User: How does a small binder grip a surface where lysines and arginines, which are well solvated in water, lie beside aromatic and aliphatic side chains? The site is on a putative bacterial endonuclease, and the minibinder has 64 residues.

Target: MERSYYVYLLANANNRVLYTGVTNNLKRRLFEHKRGLVEGFTKKYRVHKLVYFEETNDVNTAIAREKEIKGWIRAKKNALVEKENSGWSDLSKGWEVDSSLPEK

Starting binder: QLEERHEQLSEEDLDRFVNRVLRAYAAEIGEPDPDALNLEAADRPGFDRVEDRVLRRLLAELDQ

A model of the two together, with the target as the first chain:
Amino acid sequence: MERSYYVYLLANANNRVLYTGVTNNLKRRLFEHKRGLVEGFTKKYRVHKLVYFEETNDVNTAIAREKEIKGWIRAKKNALVEKENSGWSDLSKGWEVDSSLPEK
Amino acid sequence: QLEERHEQLSEEDLDRFVNRVLRAYAAEIGEPDPDALNLEAADRPGFDRVEDRVLRRLLAELDQ
């Protein structure tokens, strides 16, 4: 079965702090971050705003990409985000699953 | 207690804390530009000691 993997960046409210992650389920992982269910760095520094993500079907590519991005200086991480998200907005707005609101 | 105080910092005080940690850690590792650093969890030798020291100092200032 073909799987999707995501490499993503989270920012805190003023964009001063970034976190790089990799997951096979971006919506679930982001929900966990925003609810404070992930112990450690992102909870401690309130790093929960999704500012960038990319998808691949190759787990090795995703792992290598996450490691690459983690090693970048801040300016390079900023450039990656700003290419498609110059406003540093939360890309997860409207991602909530609304299966509880039927059209009847 | 210390983790609870950390979690209760205002956004302004958390930002001040972040800036102080980055400057202190940059100095420890010889990085001349703190803005080139990230706080991201990675292999950062000595970081926890710097973080703890900076947090304790900030809390002492706030408690005065």
């Amino acid at each position: 079965m073909e799987r999707s993997y995501y490499v993503y960046l989270l920012a805190n409210a003023n964009n001063r702090v970034l976190y790089t992650g990799v997951t096979n389920n971006l919506k679930r992982r982001l929900f966990e971050h925003k609810r404070g269910l992930v112990e450690g760095f992102t909870k401690k520094y309130r790093v929960h705003k999704l500012v960038y993500f990319e998808e691949t079907n190759d787990v090795n590519t995703a792992i290598a990409r996450e490691k690459e991005i983690k090693g970048w200086i801040r300016a390079k991480k900023n450039a990656l985000v700003e290419k498609e998200n110059s406003g540093w907005s939360d890309l997860s707005k409207g991602w909530e699953v609304d299966s509880s609101l039927p059209e009847k | 207690q210390l983790e609870e105080r950390h979690e209760q910092l205002s956004e302004e005080d958390l930002d001040r804390f972040v800036n102080r940690v980055l400057r202190a850690y940059a100095a420890e590792i010889g990085e001349p530009d703190p803005d080139a650093l990230n706080l991201e969890a990675a292999d950062r030798p000595g970081f926890d000691r710097v973080e703890d020291r900076v947090l304790r100092r900030l809390l002492a200032e706030l408690d005065q």

Expert: In general, it has to cover nonpolar surface while finding partners for any polar groups it buries. All structures and outcomes here are computed predictions, with nothing measured in a lab. Each step is compared with the template, the best design so far.

User: What does F to S at position 47 do?

Expert: Binder F47, in helix 3, only grazes target Y45. The variant ranks far lower, and no reliable pose emerges. So slight a contact hardly explains this; the ring may support the binder's own fold.

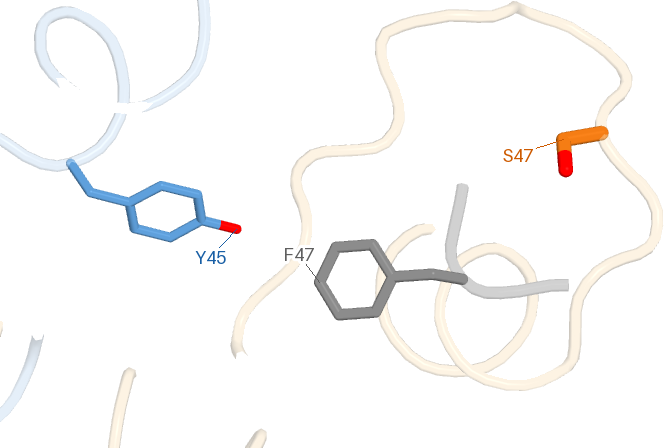
F to S at position 47, overlaid on the template's pose near target Y45, with the old side chain gray, the new one orange and target residues blue. These views use one predicted model apiece and draw its polar contacts as dashes; the text counts only contacts that most of the models share.

User: And N to R at position 38?

Expert: Binder N38, in a loop, rests against target K77. The variant is predicted to bind far more weakly, and its placement is uncertain. A long, positive side chain probably fits poorly beside that lysine.

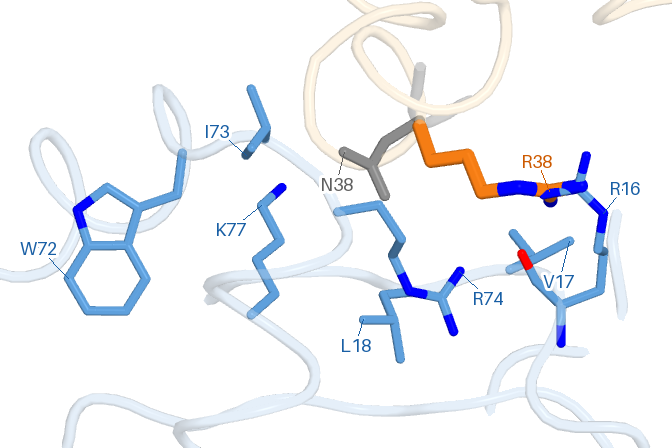
N to R at position 38, overlaid on the template's pose near target W72, R74 and K77.

User: What about D to P at position 15?

Expert: Binder D15, in helix 2, hydrogen bonds to target N14. The substitution is expected to hurt greatly, leaving no dependable pose. Proline cannot make that bond and may also distort the helix.

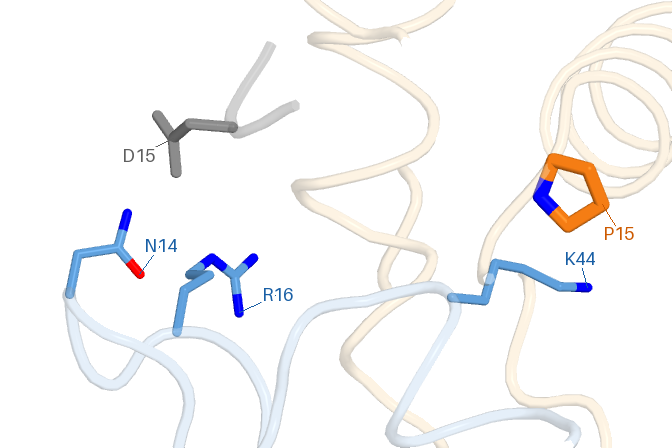
D to P at position 15, overlaid on the template's pose near target N14, R16 and K44.

User: How does E to M at position 40 fare?

Expert: The binder's loop residue E40 lies against target Y19, T20 and K70, hydrogen bonds to T20's backbone and side chain, and forms a salt bridge with K77. The variant ranks far lower and cannot be placed reliably. Methionine offers similar reach but presumably cannot replace the polar bonds.

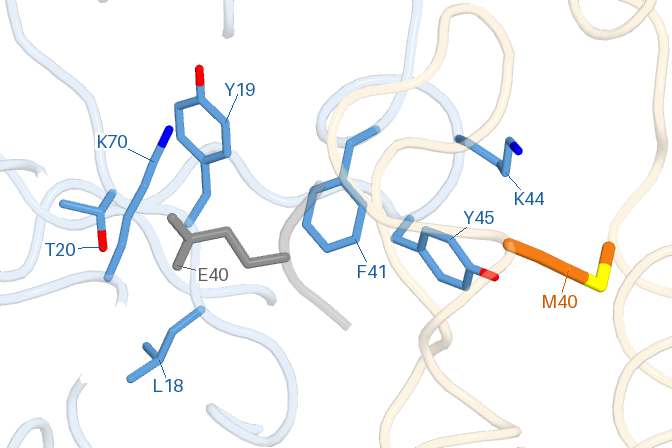
E to M at position 40, overlaid on the template's pose near target Y19, T20 and K70.

User: What about D to L at position 15?

Expert: This again removes the aspartate bonded to target N14. The variant is predicted to bind more weakly, with no settled pose. Leucine suits helices, so both results here suggest that a polar side chain matters, beyond any backbone distortion.

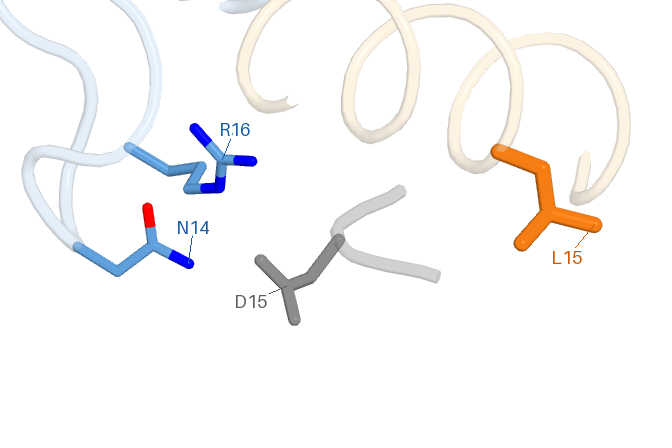
D to L at position 15, overlaid on the template's pose near target N14 and R16.

User: And A to R at position 41?

Expert: Binder A41, in the loop, has no consistent target contact. Arginine is expected to hurt badly, and the complex is uncertain. The contacts offer no explanation, though added bulk or charge might disturb the loop.

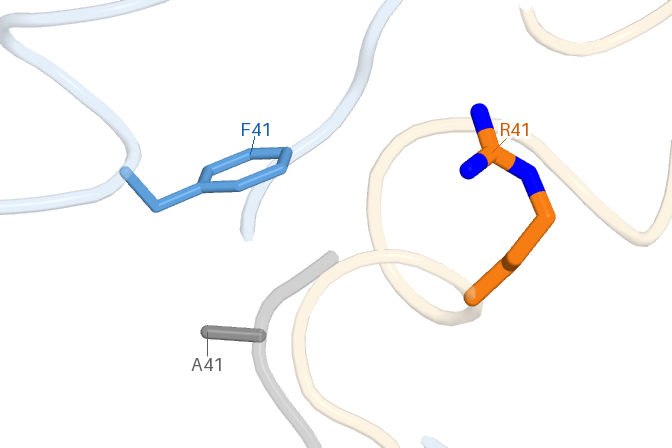
A to R at binder position 41, overlaid on the template's pose near target F41.

User: What does L to F at position 22 do?

Expert: Binder L22, in helix 2, just brushes target R16. The variant is predicted to bind more tightly and becomes the template. F22 lies against target R16 and V17, so the larger side chain probably covers that patch better. Elsewhere, binder H6 and N38 gain hydrogen bonds to the backbones of target K44 and K70, respectively. Binder N38 loses its packing with target K77, binder L39 leaves target V17 and Y45, and binder E3 nears the like-charged target E39.

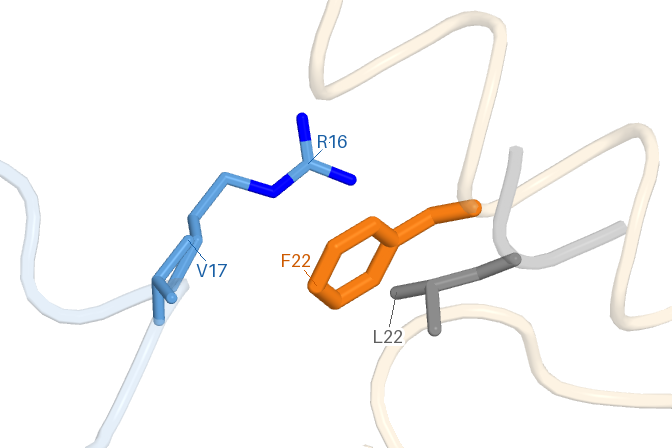
L to F at position 22, with target R16 and V17.

User: How about N to D at position 19?

Expert: Binder N19, in helix 2, hydrogen bonds to target R16. The variant ranks about the same, so the template keeps asparagine. D19 forms a salt bridge with that arginine, and binder E3 moves away from target E39. The charge pair may gain little over a hydrogen bond once the cost of shedding water is paid.

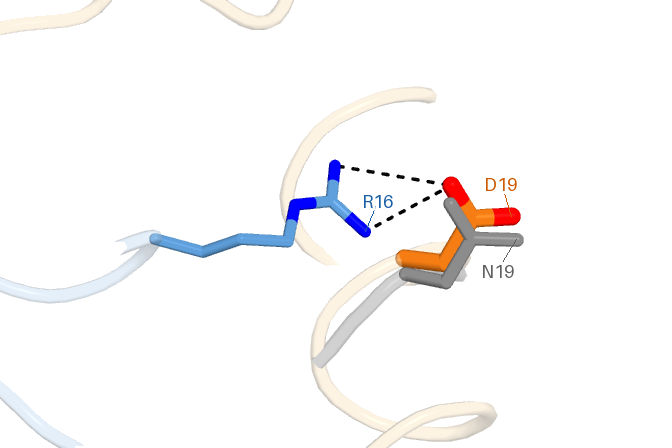
N to D at position 19, with target R16.

User: What if one step combines E to A at position 40 and E to S at position 51?

Expert: In this template, binder E40 bonds to target T20 and pairs with both K70 and K77. Binder E51, in helix 3, pairs with target K44 and both touches and hydrogen bonds to target Y45. The variant ranks far lower, without a trustworthy pose. Removing acids that face lysines is the likely cause, though their shares cannot be separated.

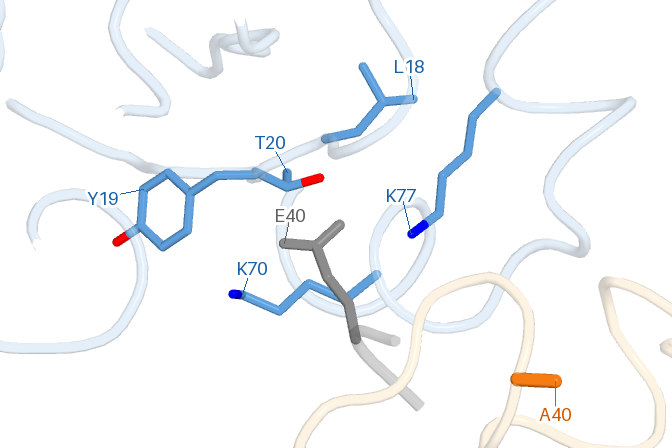
E to A at position 40, overlaid on the template's pose near target T20, K70 and K77.

User: And N to Y at position 38 with E to Y at position 40?

Expert: Binder N38 now hydrogen bonds to target K77 and the backbones of target K70 and W72, while binder E40 holds target T20 and both lysines. The variant is predicted to bind far more weakly, and its contacts are uncertain. The rings may overcrowd this polar network, but neither can be singled out.

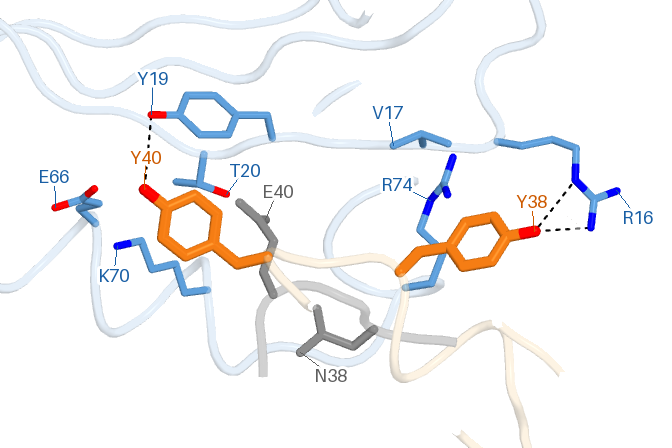
N to Y at position 38 and E to Y at position 40, with target Y19, T20, K70 and R74.

User: What about N to L at position 38?

Expert: This replaces only the amide bonded to target K70, W72 and K77. It is expected to hurt severely, and no clear pose results. Leucine is close to asparagine in size, which points to lost hydrogen bonding more than crowding.

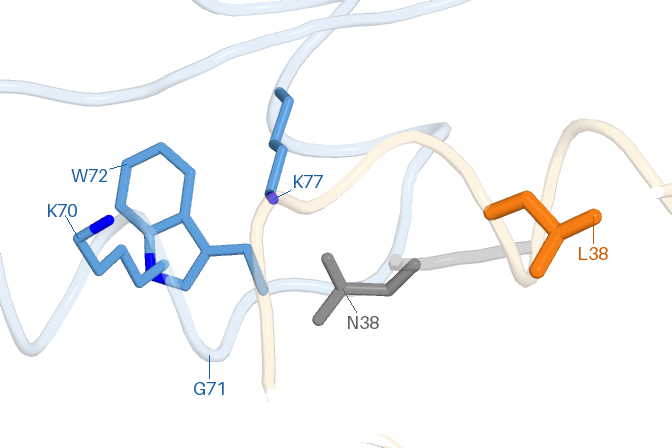
N to L at position 38, overlaid on the template's pose near target K70, G71, W72 and K77.

User: How does E to Q at position 40 fare?

Expert: The glutamate that engages target T20, K70 and K77 becomes a neutral amide of similar shape. The variant ranks far lower. Q40 sits against target Y19, T20, F41 and K70 and keeps the bond to T20's backbone, but lacks the salt bridges and the bond to T20's side chain. Binder N38 also loses its bond to target W72, while binder E51 gains packing against target K44. With the packing preserved, the carboxylate itself appears to matter, consistent with every other substitution here.

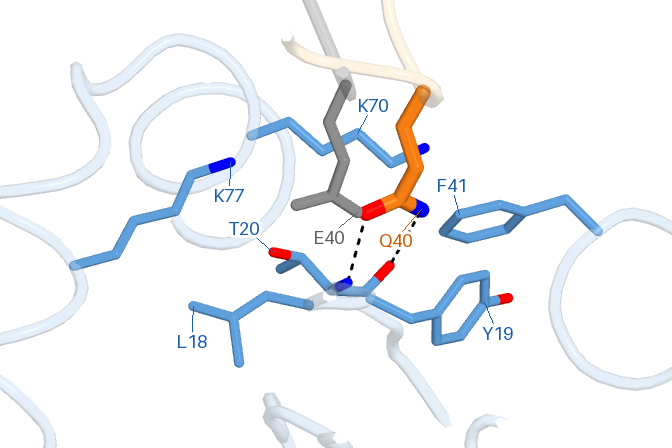
E to Q at position 40, with target Y19, T20, F41, K70 and K77.

User: And N to H at position 38 with E to A at position 51?

Expert: Binder N38 bonds to target K70, W72 and K77, and binder E51 to target K44 and Y45. Together the substitutions are expected to hurt greatly, with no reliable placement. Histidine may miss the amide's geometry, and alanine cannot form a salt bridge; either or both could be responsible.

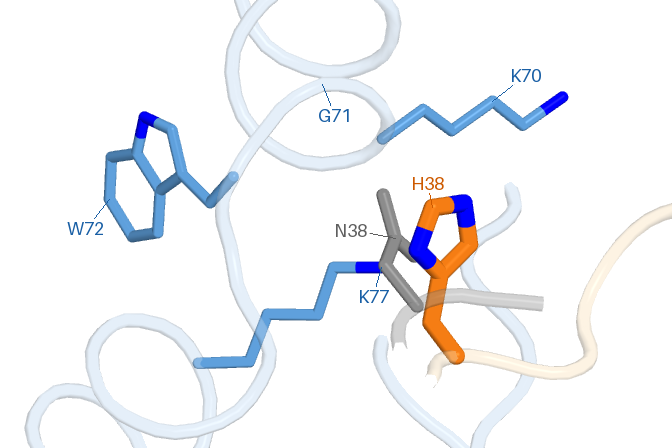
N to H at position 38, with target K70, G71, W72 and K77.

User: What does L to Q at position 14 do?

Expert: Binder L14, in helix 2, leans on target R46. The variant ranks higher and becomes the template. Q14 keeps that contact and adds a hydrogen bond to the backbone of target K44, which plausibly explains the gain. Binder E3 also leaves target E39, and binder D15 loses its bond to target N14, so that particular bond seems dispensable.

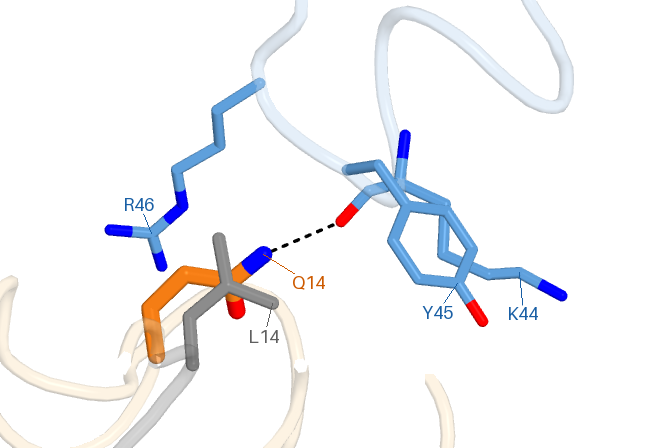
L to Q at position 14, with target K44, Y45 and R46.

User: What about V to T at position 18?

Expert: Binder V18, in helix 2, nestles against target R16 and Y45. The variant is predicted to bind far more weakly. T18 keeps only the tyrosine contact, and its neighbors rearrange. Binder L9 and E11 lose their bonds to target R46 as binder Q14 and D15 take it up, and Q14 releases the backbone of target K44 as binder F17 meets that lysine. A hydroxyl in this nonpolar spot may shift how the helix sits.

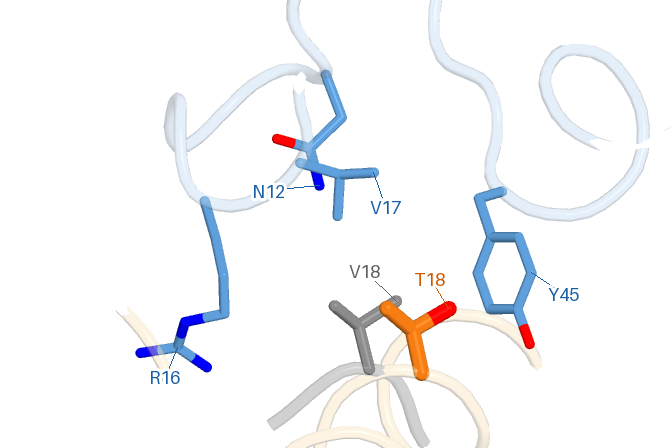
V to T at position 18, with target R16, V17 and Y45.

User: And F to M at position 22 with R to E at position 57?

Expert: Binder F22 covers target R16 and V17, while binder R57, in helix 3, has no lasting target contact. The pair is expected to help, and both enter the template. M22 touches target R16, and E57 still makes no consistent contact. Binder L39 regains target V17, binder H6 adds a backbone hydrogen bond with target R46, and binder V18 leaves target R16. Flexible methionine may let the loop settle, and extra negative charge may suit this basic site, but neither effect is isolated.

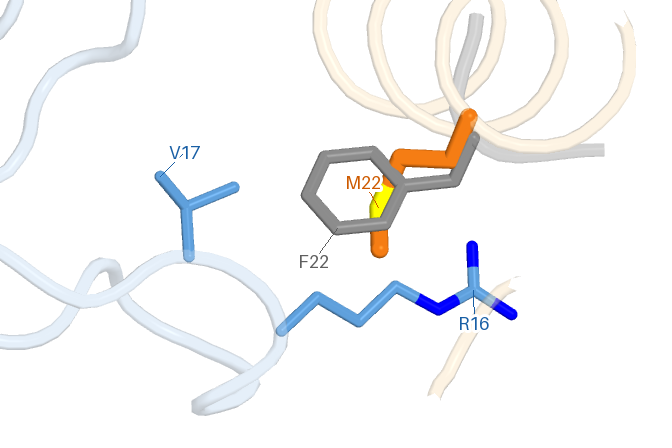
F to M at position 22, with target R16 and V17.

User: How does F to I at position 17 fare?

Expert: Binder F17, in helix 2, rests against target Y45. The variant ranks far lower, and its pose is unresolved. The shorter, branched isoleucine probably cannot reproduce the ring's packing.

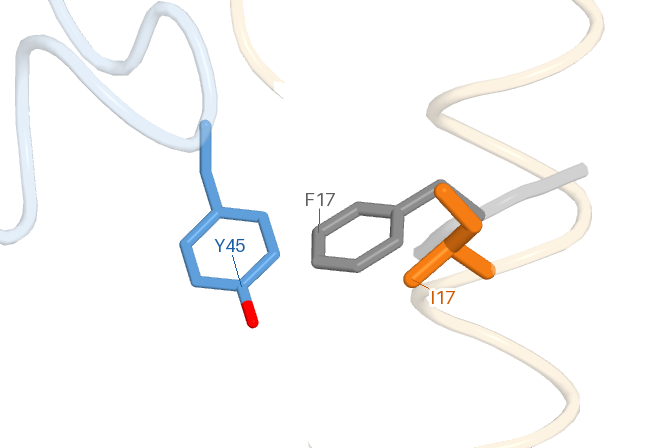
F to I at position 17, with target Y45.

User: Which design is best overall?

Expert: It carries L to Q at position 14, L to M at position 22 and R to E at position 57. It ranks far higher than the start, and its interface is predicted with confidence.

Final binder: QLEERHEQLSEEDQDRFVNRVMRAYAAEIGEPDPDALNLEAADRPGFDRVEDRVLRELLAELDQ

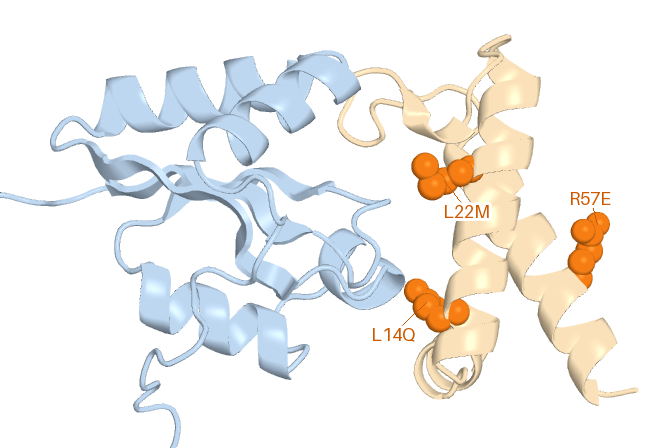
The whole final complex, with the target pale blue, the binder pale orange and side chains that differ from the start as orange spheres.

User: So what does this target want from a binder?

Expert: The predictions favor a precise polar loop: glutamate at binder position 40 for target T20, K70 and K77, and asparagine at 38 for target K77 and the nearby backbone. Binder E11, D35 and E51 add salt bridges to target R46, R16 and K44, respectively, though none is tested alone.

Along binder helix 2, they favor an aromatic ring at 17 and nonpolar valine at 18 against target Y45, with glutamine at 14 reaching the backbone of target K44. Beside target R16, position 19 accepts asparagine or aspartate, and position 22 does well with phenylalanine, or with methionine when binder E57 accompanies it.

They disfavor neutralizing binder position 40, replacing the amide at 38, putting arginine at 41, or placing proline or leucine at 15. They also argue against a hydroxyl at 18 and against removing the ring at 17 or at 47, even though the latter hardly meets the target.